Side-chain recognition of a FeoA-like domain by an antibody Fv

The target is a bacterial ferrous iron transporter FeoA-like domain-containing protein: MALVEVNKGIKVVLNNIAYGASLKRKLQDMGLTPGVEFTVISKTSHGPLIIELRGARVALGRGIAEKIDVSIA

The starting binder is an antibody Fv with these heavy and light chains: VH: QITLKESGPTLVKPTQTLTLTCTVSGFSLTYFNVHWIRQPPGKALEWLGVIKYDDDKDYNAAFMSRLTITKDNSKNQVVLTMNNMDPVDTATYYCARGMFATNIFRYWGQGTLVTVSS VL: DIQMTQSPSSLSASVGDRVTITCKASQDINKKLAWYQQKPGKAPKLLIYDATIRATGVPDRFSGSGYGTDFTFTISSLQPEDIATYFCQQGGSETPTFGQGTKLEIK

The two are predicted to dock like this:
Amino acid sequence: MALVEVNKGIKVVLNNIAYGASLKRKLQDMGLTPGVEFTVISKTSHGPLIIELRGARVALGRGIAEKIDVSIA
Amino acid sequence: QITLKESGPTLVKPTQTLTLTCTVSGFSLTYFNVHWIRQPPGKALEWLGVIKYDDDKDYNAAFMSRLTITKDNSKNQVVLTMNNMDPVDTATYYCARGMFATNIFRYWGQGTLVTVSS
Amino acid sequence: DIQMTQSPSSLSASVGDRVTITCKASQDINKKLAWYQQKPGKAPKLLIYDATIRATGVPDRFSGSGYGTDFTFTISSLQPEDIATYFCQQGGSETPTFGQGTKLEIK
């Protein structure tokens, strides 16, 4: 499912990132690699998704989150 | 694969109570909200209400006096109950899964037509 | 409740044409607008949300724009399989509301 669909407080596992090599590399360099677990911390109606990835909080735009495929952990 | 499927009677008499069941697959009702939306023939969609992952509920004010939504998380079922049916309630009834915080519907059931007539 | 007004109510166009449909909200909804396709006898299909974000699997010819109260949906090059009714939905309030729909026919 797309990460943008996930409610706050839910832990997920990354399956795939459907972006071109440059953006995909940037996301992977921050730790968004296949198999990683992370939690959706917050989601606002106008702003980005906030995730907790290995103890750090990361903001992801909703358009980016549409192309990140996850499964519920 | 994420699916939703509506089931229940297709013909109801005026004043009777409608009960529809939405059976979901591919996701947990403990993590996602399920909505009921209807479409009278040839008319716009009308949102009826939602049961949320945490059992909180919201109803459209136009229907809230006769509308109840419940769920059984273990059975993957969401139930719509609508009292005092009238011929104007004839519509296709859908259940749908919302996206968190925006009430945007990515996954829809096939819908079930409910006719209210004598 | 926020009223959604679509224009036009129906539209006839040829394959390859650029098609534009508009939706106006009675109140500011920021970018909380979705566009759906509905074919006869079928459930709606989500095409666009947050005014501009294309749902995964939706062809590039479908796009959306707008902010506040005025929103536009565009099919850049109409295909035969695009025969459907299209409608907008606001998702920015507690009670989602839908436009009346635009019936799109191929000449």
């Amino acid at each position: 499912m797309a990460l943008v669909e996930v409610n706050k407080g839910i832990k997920v596992v990354l399956n795939n990132i459907a972006y071109g090599a440059s953006l995909k590399r940037k996301l992977q360099d921050m730790g968004l690699t296949p198999g990683v677990e992370f939690t959706v911390i917050s989601k606002t109606s106008h702003g980005p998704l906030i995730i907790e990835l290995r103890g750090a909080r990361v903001a992801l735009g909703r358009g980016i989150a549409e192309k990140i495929d996850v499964s519920i952990a | 694969q994420i699916t939703l499927k509506e089931s229940g009677p297709t013909l109801v008499k005026p004043t009777q109570t409608l009960t529809l069941t939405c059976t979901v697959s591919g996701f947990s009702l403990t993590y996602f909200n399920v909505h009921w939306i209807r479409q009278p023939p040839g008319k716009a969609l009308e949102w009826l209400g939602v049961i949320k992952y945490d059992d909180d509920k919201d109803y459209n004010a136009a229907f809230m006096s006769r509308l109840t939504i419940t769920k059984d998380n273990s059975k993957n079922q969401v139930v719509l109950t609508m009292n005092n049916m009238d011929p104007v309630d004839t519509a296709t009834y859908y259940c749908a899964r919302g996206m968190f915080a925006t009430n945007i519907f990515r996954y829809w059931g096939q819908g079930t037509l409910v006719t209210v007539s004598s | 409740d926020i009223q959604m007004t679509q224009s036009p109510s129906s539209l006839s166009a040829s394959v390859g044409d650029r098609v534009t449909i508009t939706c106006k909200a009675s109140q500011d909804i920021n970018k909380k607008l979705a566009w759906y396709q509905q074919k006869p006898g079928k459930a709606p299909k989500l095409l666009i949300y947050d005014a501009t974000i294309r749902a995964t699997g939706v062809p590039d010819r479908f796009s959306g724009s707008g902010y506040g109260t005025d929103f536009t949906f565009t099919i850049s090059s109409l295909q035969p399989e695009d025969i459907a009714t299209y409608f907008c939905q606001q998702g920015g309030s507690e009670t989602p509301t839908f436009g009346q729909g635009t019936k799109l026919e191929i000449k």

Numbering runs sequentially along each chain rather than by an antibody scheme. Binder residues are marked heavy or light, and unmarked residues belong to the target. None of these binders has been made or assayed, so every structure, contact and ranking is a prediction.

The site combines helical residues V4, E5, R62, G63 and E66, strand residues I10 and I72, and loops that include M1, N7, K8 and K43 through H46. At the start, heavy Y31 and heavy F32 cover M1, I10 and I72, while the third heavy loop lies along V4 to K8 and forms salt bridges with E5 and E66. The first light loop meets S45 and H46, and the second faces the helix bearing R62 and E66. Each mutant is built on the running best, initially this design, and compared with it.

Heavy F32->H ranks worse. The phenylalanine, in the first heavy loop, rests against M1 and I72. Histidine is smaller and more polar, and probably suits these hydrophobic neighbours less well, although the mutant cannot be placed reliably enough to show its contacts.

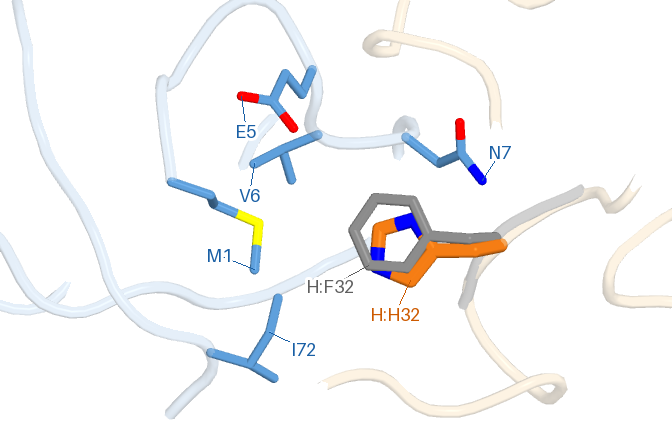
Heavy F32->H is laid onto the earlier pose near M1, N7 and I72, with the old side chain gray, the new one orange and target residues blue. Here and below, any dashes link polar atoms that lie close in one sampled model; the discussion ignores those that don't recur across predictions.

Light N30->Y also ranks worse. The asparagine, in the first light loop, lies against H46 and hydrogen-bonds to it. A bulky phenol may be unable to reproduce the fit of the short amide, but the mutant's position on the target is uncertain.

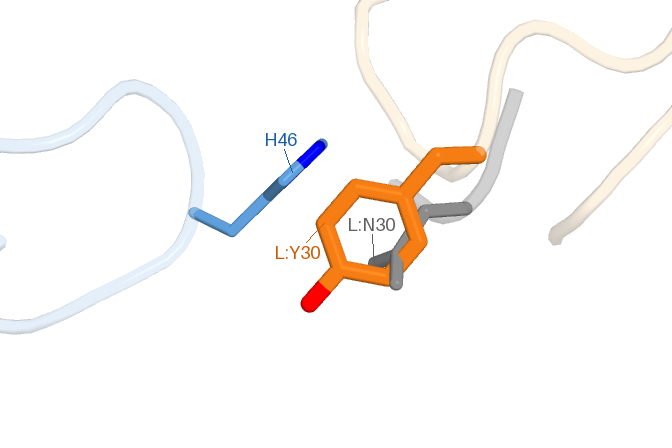
Light N30->Y is shown beside H46.

Together, light K32->Y and light A55->K rank better, and this mutant becomes the running best. In the first light loop, the old lysine contacts S45 and hydrogen-bonds to its backbone, but also holds a positive charge near R62. The tyrosine instead lies against H46, while light N30 loses its contacts with that histidine. Light position 55, in the second loop, only grazes E66 before and after. Relief of charge repulsion and new aromatic packing could explain the gain, though neither substitution is tested alone.

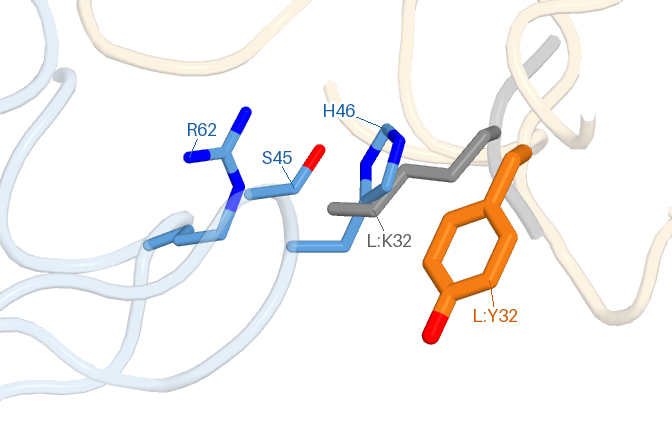
Light K32->Y is shown with S45, H46 and R62.

The mutant combining heavy T102->I with light D50->N ranks far worse. The threonine, in the third heavy loop, has only glancing contact with S45, H46 and R62, whereas the aspartate, in the second light loop, forms a salt bridge with R62. No dependable arrangement emerges for the mutant, and this comparison cannot separate the lost hydroxyl from the lost charge.

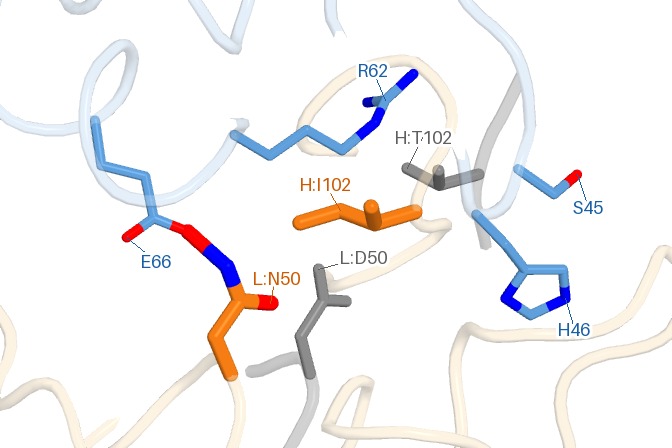
Heavy T102->I and light D50->N are shown with S45, H46, R62 and E66.

On its own, light D50->N ranks far worse as well. Asparagine keeps nearly the shape of aspartate but lacks the charge that pairs with R62, and the complex is again poorly defined. This substitution suffices for a large loss, which suggests that the salt bridge is an anchor. The separate effect of heavy T102->I remains unknown.

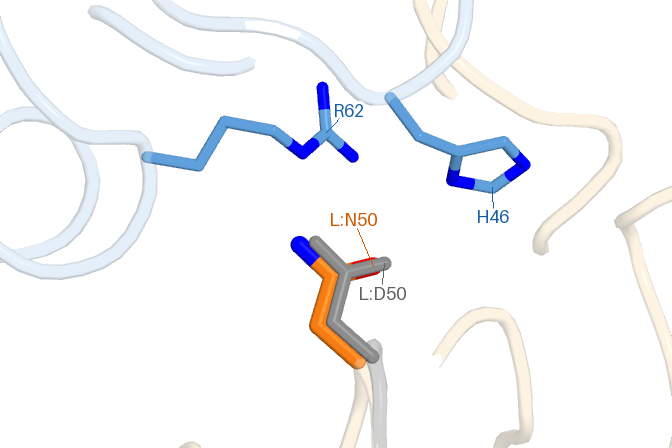
Light D50->N is overlaid on the earlier pose beside H46 and R62.

With heavy M99->K, the design ranks far worse. The methionine, in the third heavy loop, sits against V4. Lysine is similarly long and flexible, but ends in a charge that is costly to remove from water. That cost next to a valine is a likely cause, though the lysine's own contacts are unresolved.

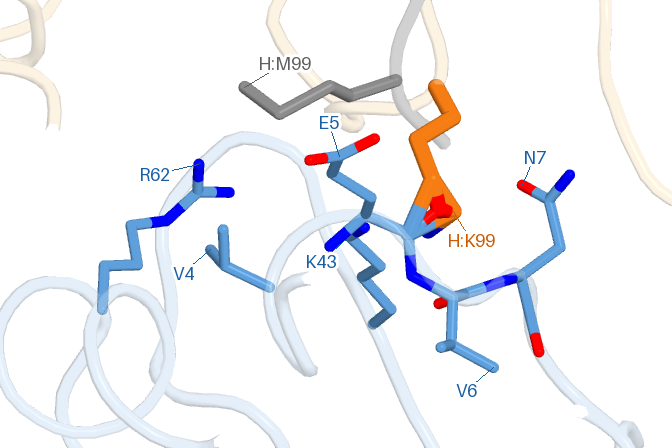
Heavy M99->K is shown among V4, E5, K43 and R62.

Heavy F100->G ranks better and is carried forward. The phenylalanine, in the same loop, contacts V6, N7, K8 and K43. Glycine gives up that packing and makes a main-chain hydrogen bond to the backbone of E5. Elsewhere, heavy Y53 gains a hydrogen bond to the K8 backbone, while heavy F32 leaves I72 and heavy Y107 no longer rests on E5. Removing the ring probably lets the loop settle closer, and the new backbone contacts appear to outweigh the packing surrendered.

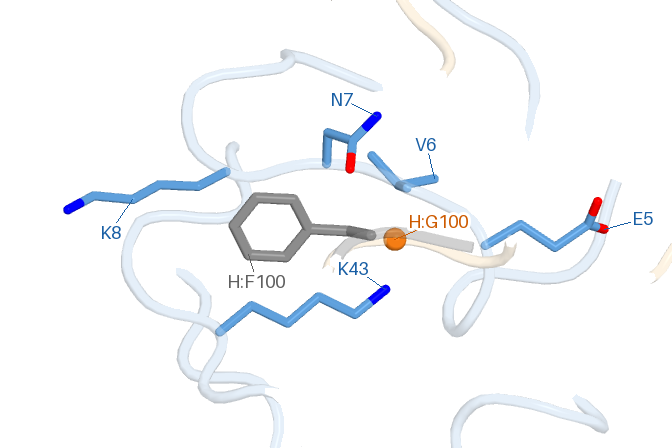
Heavy F100->G is shown with E5, V6, N7, K8 and K43.

At the next position, heavy A101->W ranks worse. The alanine just brushes N7, K43, T44 and S45. Tryptophan reaches V40, S42, T44, S45 and L49, and hydrogen-bonds to the backbones of T44 and S45. These richer contacts do not explain the decline. Strain in the loop is one possibility; in any case, touching more of the target does not ensure a better prediction.

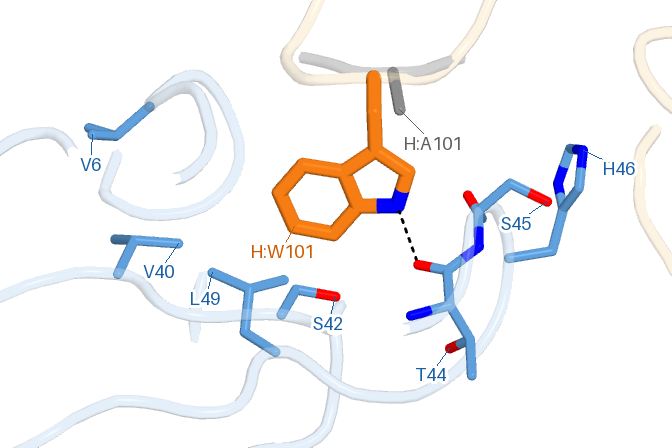
Heavy A101->W is shown with V40, S42, T44, S45 and L49.

Light Y49->K ranks far worse. This framework tyrosine both lies against E66 and hydrogen-bonds to it. Lysine could in principle pair with the glutamate, yet the mutant finds no well-defined placement. The rigid ring may supply a surface and a fixed hydroxyl that a flexible cation cannot replace.

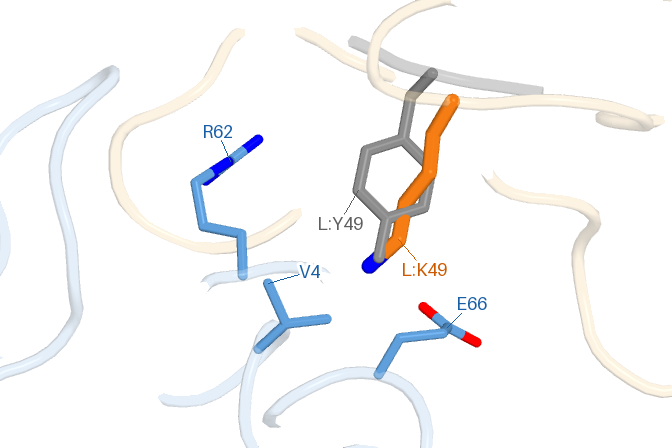
Light Y49->K is laid onto the earlier pose near V4, R62 and E66.

Heavy I104->Q and light I53->H, made together, rank far worse. The heavy isoleucine, in the third loop, scarcely reaches R62, while the light one, in the second loop, covers R62, G63 and E66. Both substitutions put polar groups in place of hydrocarbon. Poorer packing on the helix is plausible, but the new geometry is uncertain and either change could be responsible.

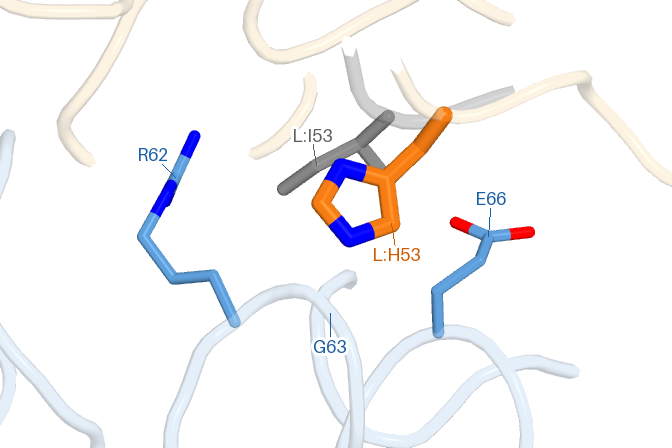
Light I53->H is overlaid on the earlier pose against R62, G63 and E66.

Pairing heavy N33->R with light R54->Y gives a mutant that ranks far worse. The asparagine, in the first heavy loop, makes marginal contact with N7, as the arginine in the second light loop does with E66. Such slight contacts do not account for the loss, and there is no trustworthy mutant structure to consult.

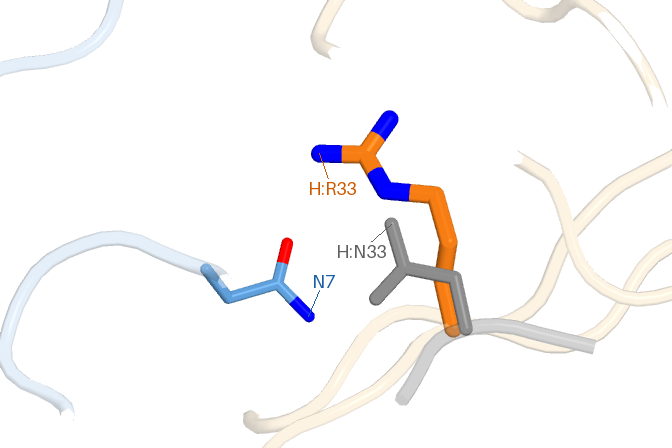
Heavy N33->R is laid onto the earlier pose beside N7.

In the second heavy loop, heavy Y53->N ranks worse. The tyrosine lies across N7 and I10 and hydrogen-bonds to the K8 backbone, whereas asparagine only skims N7. Heavy F32 regains I72 and heavy Y107 regains E5, but heavy M99 loses its packing against E5. The shorter side chain seems unable to span the gap that tyrosine fills.

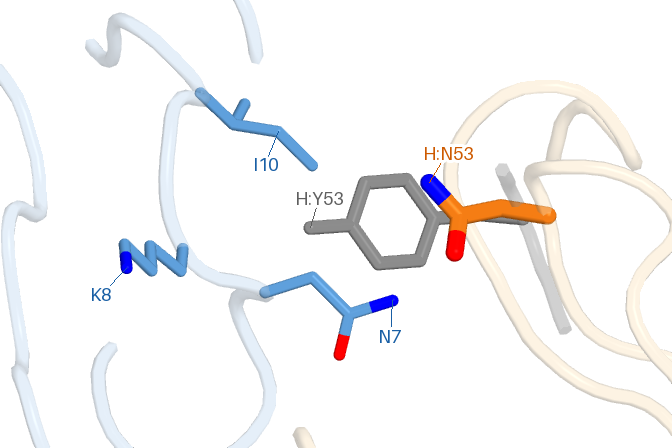
Heavy Y53->N is shown with N7, K8 and I10.

Heavy Y53->D likewise ranks worse. Aspartate also loses the packing and the K8 hydrogen bond, keeping just a faint contact with N7, and the same contacts of heavy F32 and heavy Y107 return. Since neutral and charged replacements both fall behind, the missing ring and reach are a likelier cause than charge.

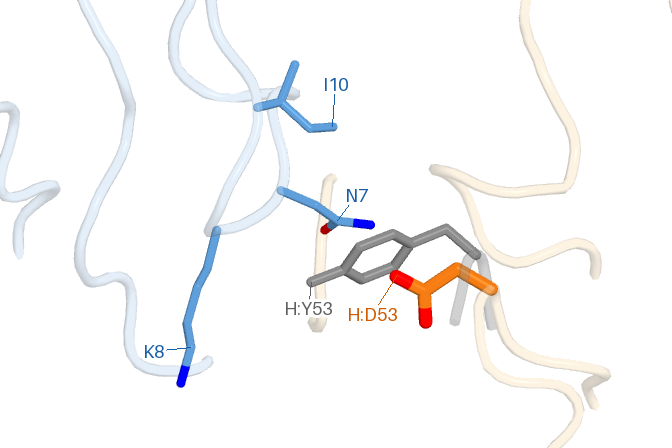
Heavy Y53->D is shown with N7, K8 and I10.

With both heavy Y53->I and heavy R106->S, the design ranks far worse. Isoleucine has no hydroxyl to offer the K8 backbone. The arginine, in the third heavy loop, lies against E5 and forms salt bridges with E5 and E66, which serine cannot do. Leaving those acids without this partner may be costly, but the mutant's placement is unreliable and the effects are not separated.

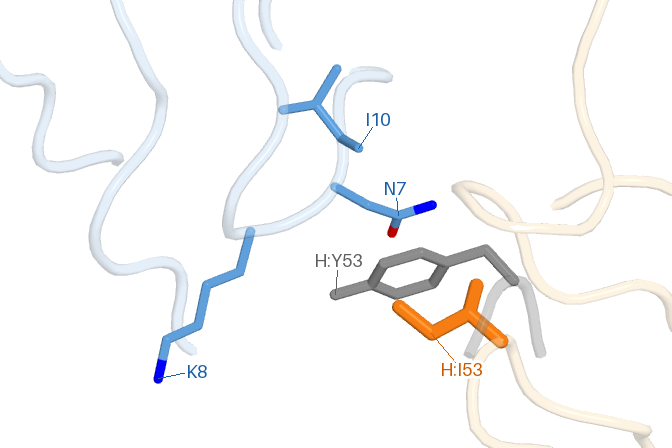
Heavy Y53->I is overlaid on the earlier pose near N7, K8 and I10.

Heavy N33->Q ranks far worse. Glutamine adds only a methylene to a residue that hardly meets N7, yet the complex becomes ill defined. Target contacts offer no explanation. Both longer replacements tried here occur in much poorer mutants, so space may be tight, or the asparagine may help to shape the loops.

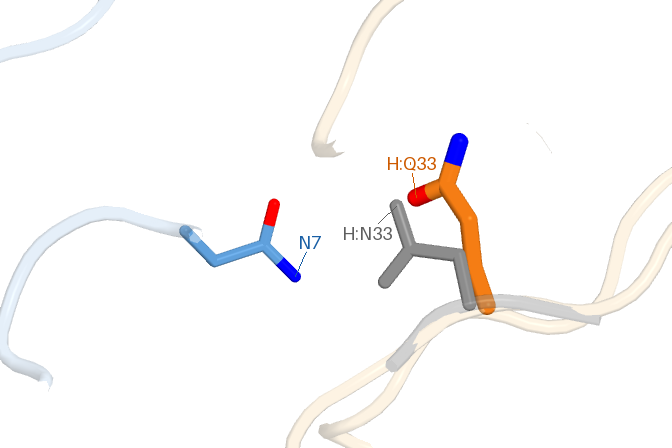
Heavy N33->Q is shown beside N7.

The mutant carrying heavy F32->Y ranks far worse. In the running best, the phenylalanine rests on M1; where the tyrosine would sit is unclear. Taken with the earlier histidine, the result suggests that this position accommodates a plain hydrophobic ring more readily than one bearing a polar group.

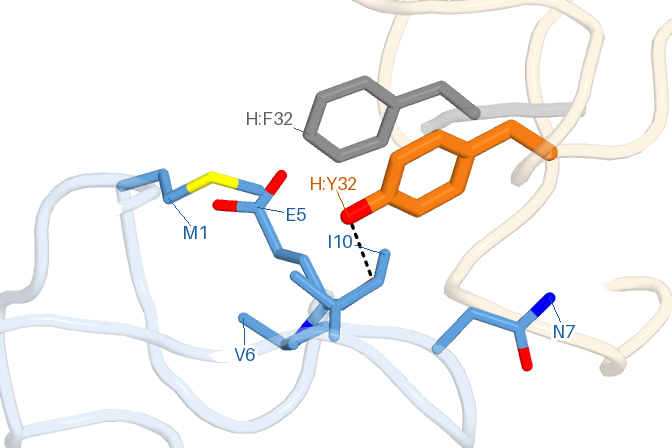
Heavy F32->Y is shown with M1, E5, V6, N7 and I10.

Light R54->L leaves the ranking about the same and is not kept. Arginine and leucine alike only graze E66, so the positive charge appears dispensable. This tolerance hints that heavy N33->R causes the loss in the earlier pair, although leucine is an imperfect stand-in for tyrosine.

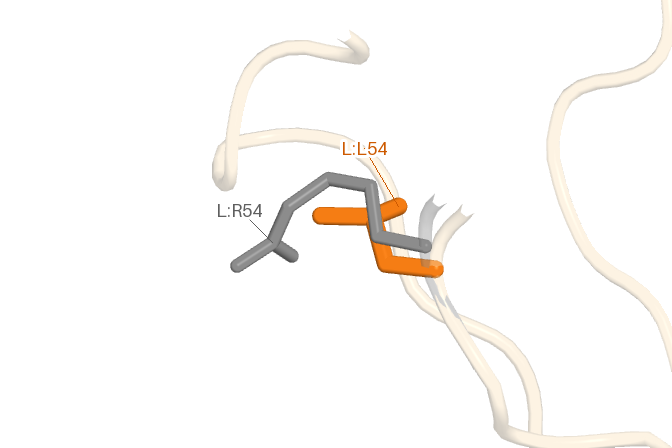
Light R54->L is shown with no target residue near enough to be drawn.

Light G91->H ranks better and becomes the running best. This residue, in the third light loop, hydrogen-bonds to H46 through its own backbone both before and after. The new contacts arise on the other chain, where heavy T102 gains hydrogen bonds to R62 and the S45 backbone. The histidine may therefore act indirectly, by bracing the third heavy loop against the target.

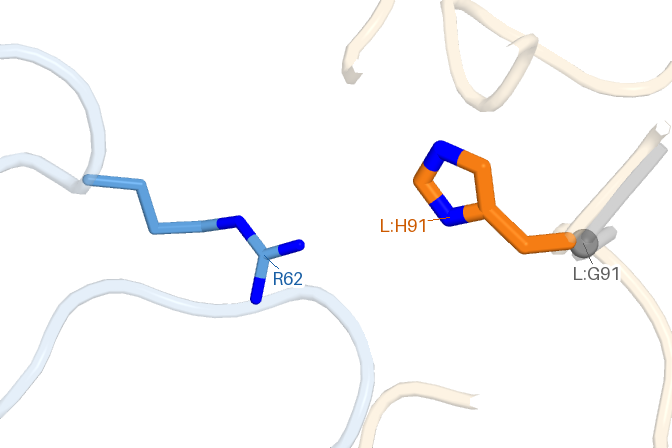
Light G91->H is shown near R62.

The best design overall carries heavy F100->G, light K32->Y, light A55->K and light G91->H. It ranks far better than the start, and its interface is predicted with confidence.

Its sequence is: VH: QITLKESGPTLVKPTQTLTLTCTVSGFSLTYFNVHWIRQPPGKALEWLGVIKYDDDKDYNAAFMSRLTITKDNSKNQVVLTMNNMDPVDTATYYCARGMGATNIFRYWGQGTLVTVSS VL: DIQMTQSPSSLSASVGDRVTITCKASQDINKYLAWYQQKPGKAPKLLIYDATIRKTGVPDRFSGSGYGTDFTFTISSLQPEDIATYFCQQHGSETPTFGQGTKLEIK

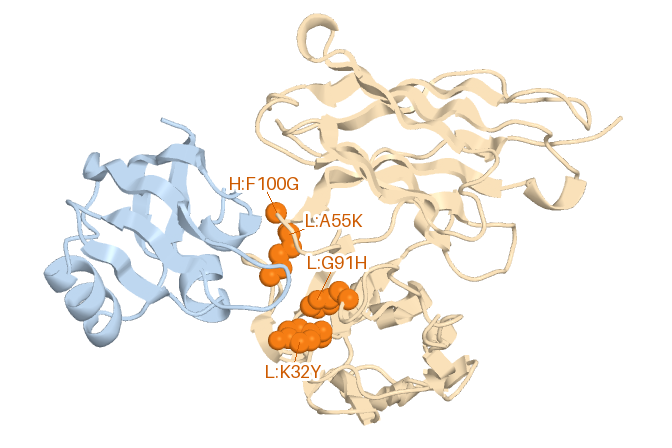
The whole final complex is shown with the target pale blue, the binder pale orange and side chains that differ from the start as orange spheres.

Against this target, the predictions favor a binder that complements the charged helices. The clearest case is an acid at light 50 opposite R62. On the acidic side, heavy R97 pairs with E5 and heavy R106 with E5 and E66, though the former is never varied and the latter changes only in a pair. Tyrosine is preferred to lysine at light 49 against E66, with light I53 covering the same helix and light T56 adding hydrogen bonds.

Around these charges, the predictions favor nonpolar side chains at heavy 32 and heavy 99, on M1 and V4, and a tyrosine at heavy 53 that reaches the K8 backbone. Small residues suit heavy 100 and heavy 101. Near H46, histidine is favored over glycine at light 91, and a neutral aromatic at light 32 is favored at least in company with light K55. The changes to avoid, on the computed evidence, are neutralizing light D50, adding polarity at heavy 32 or heavy 99, shortening heavy Y53, lengthening heavy N33, and placing large rings at heavy 100 or heavy 101.